Researcher: The target is a protein containing a colicin D immunity domain. Its site spans helices and loops, and our binder is a nanobody, with both chains numbered sequentially.

Target: MNKRIKLERYILKEYQAKDSQTFLYQLNYEFYFDKEKFSILLNNCNSLAKEYHEFGKSDNYDEVVKSLLAIFEHTLYLFFVHFVENDMFTISNYGKDLTATDVSDYYLQIRDITEKIIL

Starting binder: QVQLVESGGGLVQPGGSLRLSCAASGIRLRTVIVGWYRQAPGKQRELVARSFLNFPAIYADSVKGRFTISRDNDKSTVYLQMNSLKPEDTAVYYCNIISSGKSSPRIRYSWGQGTQVTVSS

Backbone model:
Amino acid sequence: MNKRIKLERYILKEYQAKDSQTFLYQLNYEFYFDKEKFSILLNNCNSLAKEYHEFGKSDNYDEVVKSLLAIFEHTLYLFFVHFVENDMFTISNYGKDLTATDVSDYYLQIRDITEKIIL
Amino acid sequence: QVQLVESGGGLVQPGGSLRLSCAASGIRLRTVIVGWYRQAPGKQRELVARSFLNFPAIYADSVKGRFTISRDNDKSTVYLQMNSLKPEDTAVYYCNIISSGKSSPRIRYSWGQGTQVTVSS
């Protein structure tokens, strides 16, 4: 249970987007997509899904899964805005170290985790 | 051309409330960072509240639980509800919008002229 609690706290901290070292803060307020932080987020979400499947829902399950899905929906929405509405929100490193292939692969991983995390 | 006009400031007694408004023109508020800053006499401008879409807003510790940022995108207006006001909240309050585009300069900051809030008995 210690591992599940740590993973849940990590997701809730990311959702708050208040700590400048979190992925979502940097995306929201620095317009930067940190691929290493996002890969860690995806790995942690996969690990959390495994914990839920093995041990069932925690007391925090509803809040954590809602927050995780909000992070995913928001990230996909910002990709959409970047490509469709060029002057409101753009991702500063797209076309540099963040590629179109990366974006496509991230979408597929998000879909996979979304299906796994919902019990 | 983006223009921001703050209103709703004034003189209020400690413990009172005020609601600041910021009317934006020349920009749609949907996917931009909105915020309120303040500057007291002899001090540097400081962040009061900042919000992006429907995520939890970021507040200065000194105003948490007392102030609430909100927006009405259809009316292109940003609000700051200020409750339980203290003399330390006395400052000029500035509305701020941050957007990001692909052309230089990528990050664009828009500021209003400010509205005075004075908390005094």

Modeller: Every structure and outcome here is a computed prediction, untested by experiment. Each binder mutant is compared with the parent, the best design so far.

Researcher: Do leucine in place of Ile33, isoleucine in place of Phe55 and glutamate in place of Arg106 raise binding?

Modeller: They don't; they lower predicted binding. Leu33 loses target Phe31, suggesting that side-chain branching matters there. Ile55 keeps the ring's partners, while Glu106 gives up only glancing contacts.

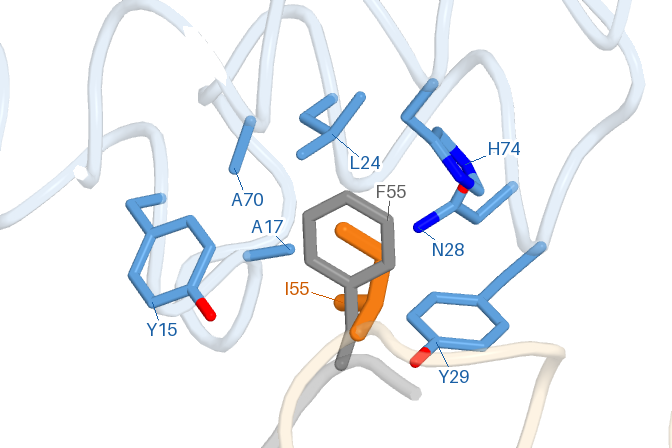
Isoleucine in place of Phe55 near target Tyr15 and His74, with the old side chain gray, the new orange and target residues blue. Each close-up shows one of several predicted models, with close polar atoms joined by dashes; the description keeps to bonds found in a majority of the models.

Researcher: With lysine in place of Arg28, glutamine in place of Thr31 and isoleucine in place of Phe52, how well does it bind?

Modeller: Probably far less well, with no reliable pose predicted. The parent's Phe52 nestles among target Asn28, Tyr29, His74, Leu78 and Phe89, a pocket isoleucine may underfill.

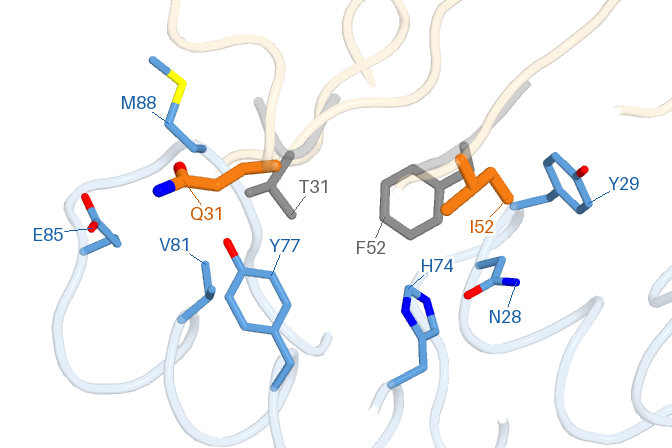
Binder Gln31 and Ile52 near target Tyr29 and Tyr77.

Researcher: Would phenylalanine in place of Ile33, arginine in place of Ile98 and glycine in place of Ser99 help or hurt?

Modeller: Hurt badly, the prediction says. Both isoleucines rest against target Phe31 in the parent, but the mutant's placement is too uncertain to show what fails.

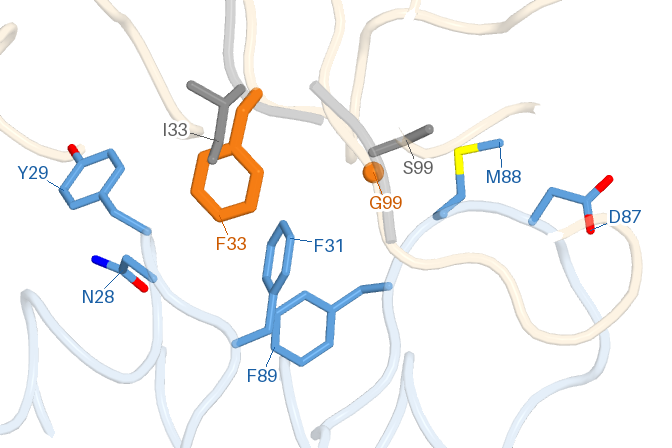
Binder Phe33 and Gly99 near target Phe31 and Met88.

Researcher: Is it stronger or weaker with lysine in place of Arg50, arginine in place of Ile98 and phenylalanine in place of Ser99?

Modeller: Stronger as modelled, and this becomes the parent. Lys50 adds a hydrogen bond to target Tyr25, and Arg98 one to target Tyr29's backbone, both preserving the earlier packing. Phe99 covers target Met88, which serine only grazes, plausibly burying more hydrophobic surface.

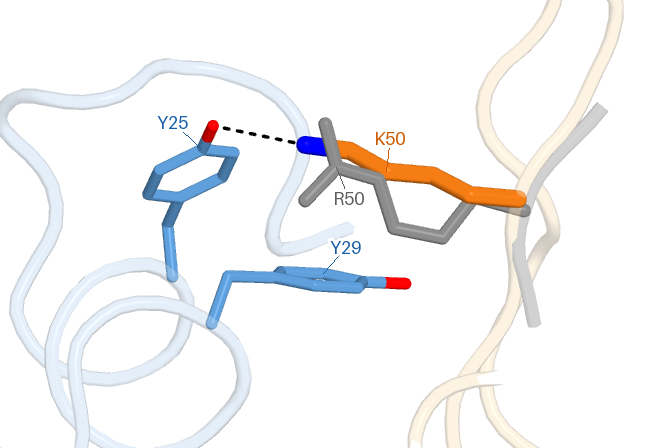
Lysine in place of Arg50 near target Tyr25 and Tyr29.

Researcher: Would glutamine in place of Phe52, valine in place of Phe55 and lysine in place of Gly101 be preferred?

Modeller: No, the parent is predicted to bind far better. Gln52 retains only target Asn28, and Val55 only target His74, so much of the hydrophobic packing disappears. Lys101 also loses glycine's backbone hydrogen bond to target Thr90.

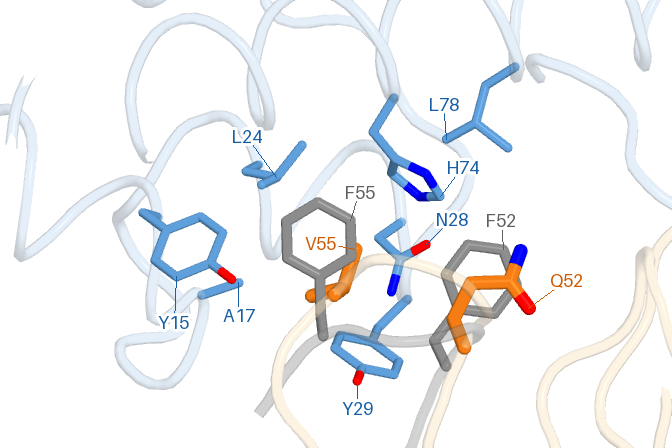
Binder Gln52 and Val55 near target Asn28 and His74.

Researcher: What follows from glutamine in place of Val32, methionine in place of Phe99 and phenylalanine in place of Ser103?

Modeller: Predicted binding becomes much weaker, and the pose uncertain. The parent's Val32 and Phe99 both touch target Met88, whose greasy side chain may suit polar glutamine poorly.

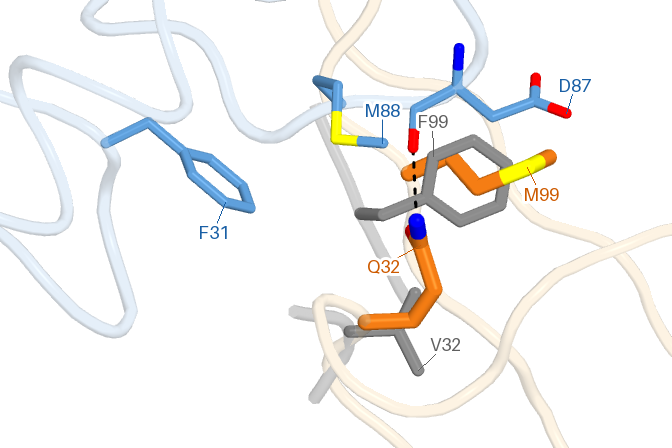
Binder Gln32 and Met99 near target Met88.

Researcher: Do methionine in place of Ser51, tryptophan in place of Phe52 and methionine in place of Phe99 raise binding?

Modeller: They don't; computed binding falls sharply. Met51 stays marginal, while Trp52 and Met99 keep their predecessors' partners, so the contacts leave the drop largely unexplained.

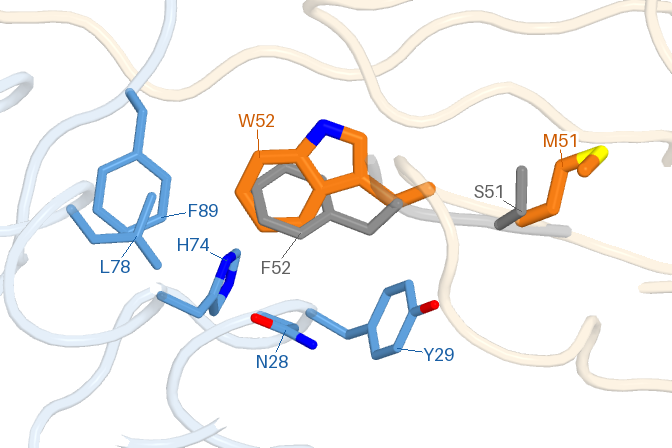
Binder Met51 and Trp52 near target Tyr29 and His74.

Researcher: How well does it bind with tryptophan in place of Ile27, leucine in place of Arg98 and histidine in place of Arg108?

Modeller: Much less well, by prediction. Leu98 still meets target Phe31, but its side chain cannot hydrogen-bond to target Tyr29's backbone, a possible cause. Trp27 stays on target Met88, and position 108 remains unengaged.

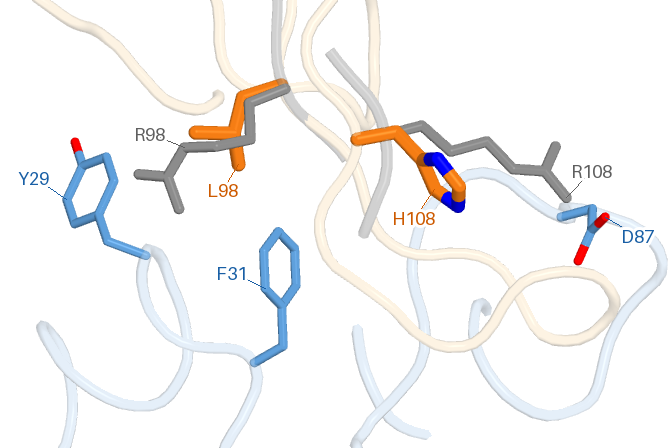
Binder Leu98 and His108 with target Tyr29, Phe31 and Asp87.

Researcher: Would asparagine in place of Ser51, asparagine in place of Lys102 and valine in place of Ile107 help or hurt?

Modeller: Neither, really; predicted binding is comparable, so the parent stays. Asn102 trades packing against target Thr90 for contacts with target Asn86 and Asp87, including hydrogen bonds, and Val107 keeps target Phe31. Extra hydrogen bonds need not bring a gain.

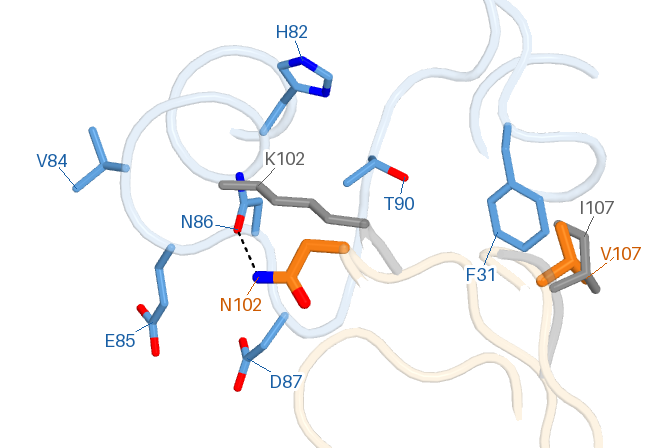
Binder Asn102 and Val107 near target Asn86 and Phe31.

Researcher: Is it stronger or weaker with asparagine in place of Thr31, methionine in place of Phe55 and arginine in place of Pro105?

Modeller: Stronger in the prediction, and all three carry forward. Asn31 adds hydrogen bonds to target Tyr77 and Asp87. Unlike the unengaged proline, Arg105 bonds to the target backbone at Ile91, Ser92 and Tyr94. These gains may outweigh Met55 losing target Leu24.

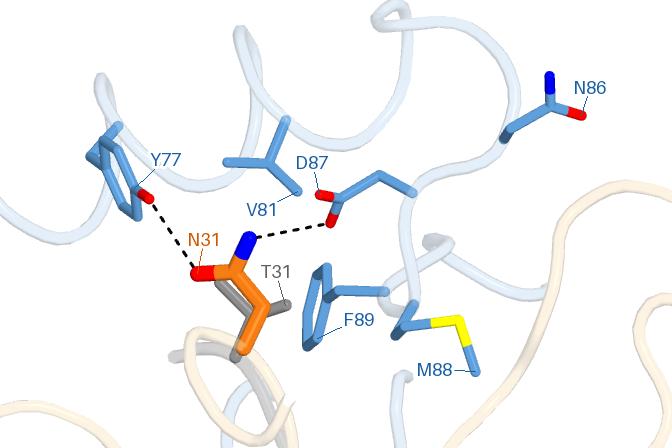
Asparagine in place of Thr31 near target Tyr77 and Asp87.

Researcher: Would leucine in place of Asn31, valine in place of Leu53 and glycine in place of Phe99 be preferred?

Modeller: No, the parent is expected to bind better. Leu31 forfeits asparagine's hydrogen bonds, and the shorter Val53 hardly reaches target His74 and Tyr77. Target Met88 gains Leu31 but loses packing from binder positions 27, 32 and 99.

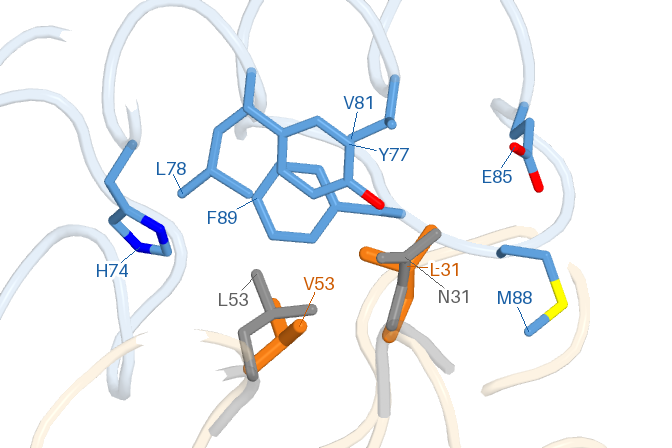
Binder Leu31 and Val53 near target His74 and Tyr77.

Researcher: What do valine in place of Met55, arginine in place of Tyr59 and leucine in place of Phe99 do to binding?

Modeller: Modelled binding becomes far weaker. Leu99 keeps target Met88, but Val55 loses target Tyr15, perhaps for lack of reach. The salt bridge from binder Asp61 to target Lys18 also goes.

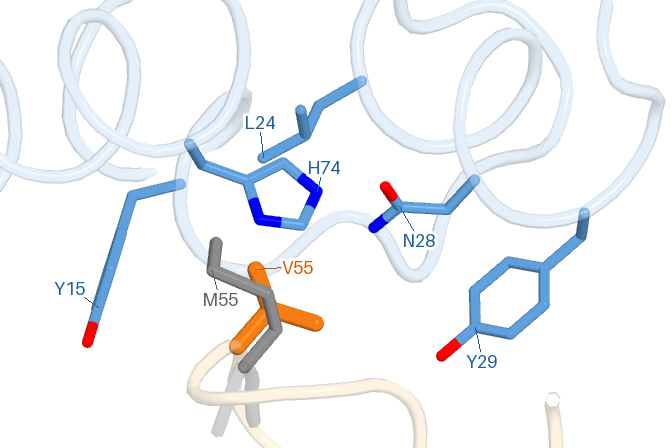
Valine in place of Met55 near target Tyr15 and His74.

Researcher: Do valine in place of Ile33, proline in place of Gly101 and histidine in place of Lys102 raise binding?

Modeller: They do in the prediction, making this the parent. Val33 keeps target Tyr29 and Phe31. Pro101 adds packing against target Met88 and may stiffen the binder's CDR3 loop. His102 exchanges lysine's contacts for packing along target Phe83, Val84 and Glu85, plus a backbone hydrogen bond with target Asp87.

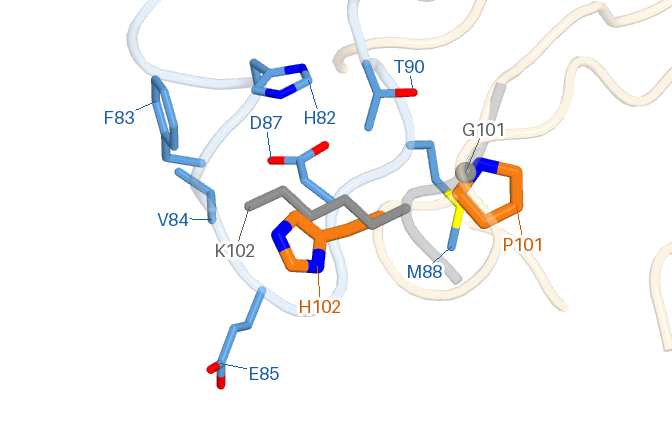
Binder Pro101 and His102 near target Val84 and Met88.

Researcher: With tyrosine in place of Arg98, leucine in place of Phe99 and methionine in place of Ile107, how well does it bind?

Modeller: Far less well, as computed. All three keep their packing partners, but the hydrogen bond to target Tyr29's backbone again disappears with the arginine. Packing alone seems insufficient at binder position 98.

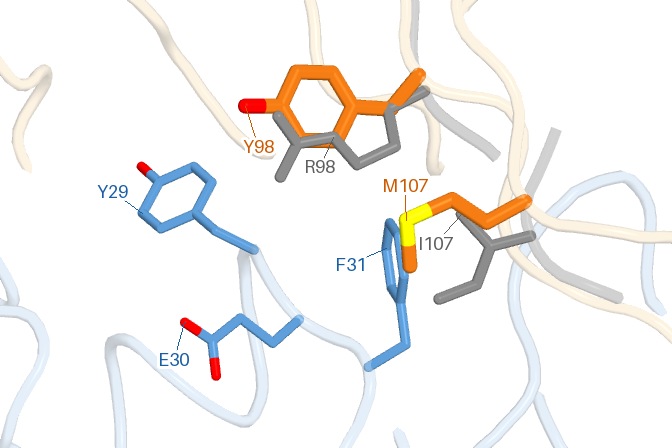
Binder Tyr98 and Met107 near target Tyr29 and Phe31.

Researcher: Would tryptophan in place of Ile27, arginine in place of Leu53 and phenylalanine in place of Arg105 help or hurt?

Modeller: Hurt greatly, by prediction. Arg53 gains a hydrogen bond to target His74, though burying its charge may be costly. Phe105 touches target His82 but cannot hydrogen-bond to it as arginine does.

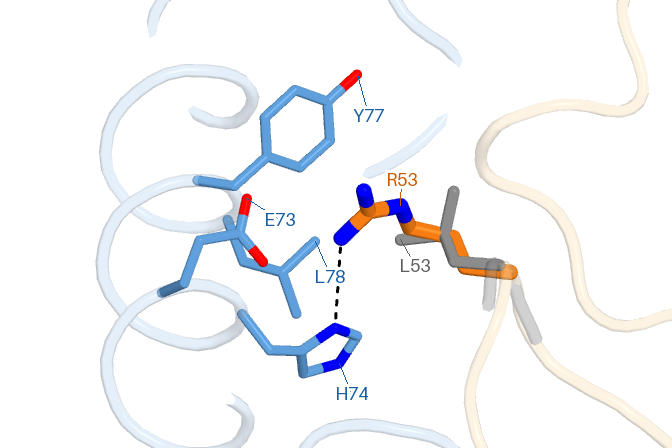
Arginine in place of Leu53 near target His74 and Tyr77.

Researcher: Is it stronger or weaker with arginine in place of Pro56, aspartate in place of Arg98 and alanine in place of Ser100?

Modeller: Much weaker as predicted, without a dependable pose. Likely casualties are proline's packing against target Tyr15 and Gln16, arginine's bond to target Tyr29 and serine's to target Thr90.

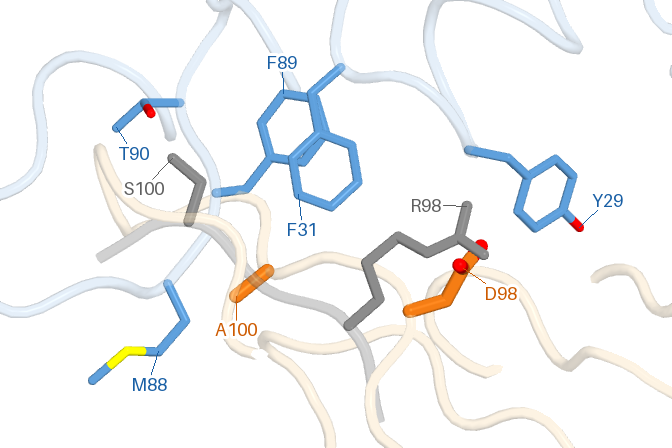
Binder Asp98 and Ala100, overlaid on the parent's pose, near target Tyr29 and Thr90.

Researcher: Would tyrosine in place of Asn31, leucine in place of Phe99 and alanine in place of Ser100 be preferred?

Modeller: No, predictions strongly favor the parent. Tyr31 loses the hydrogen bond to target Asp87, and Ala100 lacks the hydroxyl that bonds to target Thr90. Leu99 stays on target Met88, but binder Ile27 and Pro101 leave it.

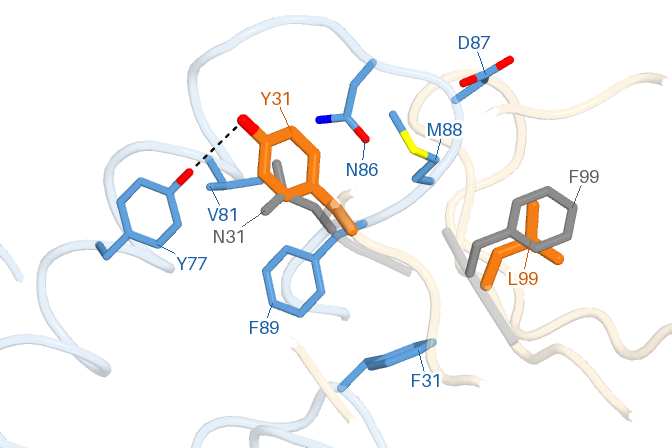
Binder Tyr31 and Leu99 near target Tyr77 and Met88.

Researcher: What follows from threonine in place of Phe52, asparagine in place of Ser100 and alanine in place of Pro101?

Modeller: Predicted binding becomes weaker. Thr52 hydrogen-bonds to target Asn28 but loses target His74, Leu78 and Phe89. Ala101 keeps target Met88, and Asn100 adds bonds to target Thr90, apparently without compensating.

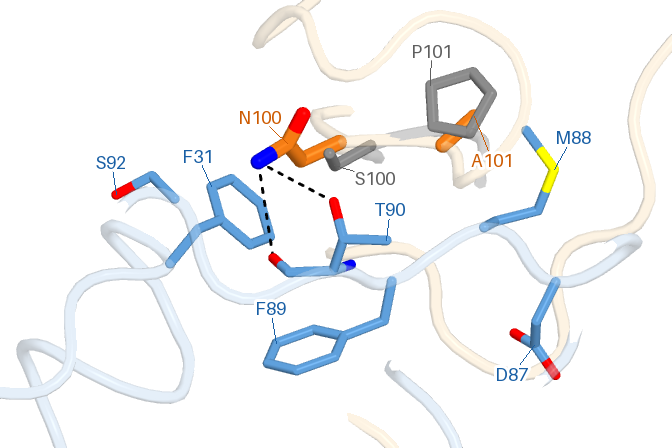
Binder Asn100 and Ala101 near target Met88 and Thr90.

Researcher: Which design is best overall?

Modeller: The current parent, predicted to bind far better than the start. It carries Asn31, Val33, Lys50, Met55, Arg98, Phe99, Pro101, His102 and Arg105.

Final binder: QVQLVESGGGLVQPGGSLRLSCAASGIRLRNVVVGWYRQAPGKQRELVAKSFLNMPAIYADSVKGRFTISRDNDKSTVYLQMNSLKPEDTAVYYCNIRFSPHSSRRIRYSWGQGTQVTVSS

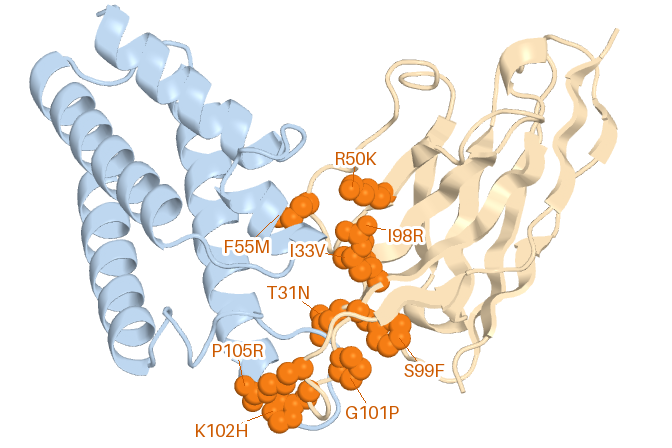
The final complex, target pale blue and binder pale orange, with side chains changed from the start as orange spheres.

Researcher: What does this target want from a binder?

Modeller: Since the mutations come in groups, individual roles are inferences. The predictions favor hydrophobic anchors: binder Phe52 between target Tyr29, His74, Leu78 and Phe89, Leu53 alongside, a side chain at 55 that reaches target Tyr15, and Phe99 with Ile27, Val32 and Pro101 around target Met88.

They also favor well-placed polar groups: binder Asn31, Lys50, Arg98, Ser100 and Arg105 bond to target Asp87, Tyr25, Tyr29, Thr90 and His82 respectively, while the CDR3 backbone pairs with the target's loop from Asp87 to Phe89.

They disfavor mutants that replace Phe52, even with tryptophan, shorten position 55 to valine, or give up Arg98 or Phe99.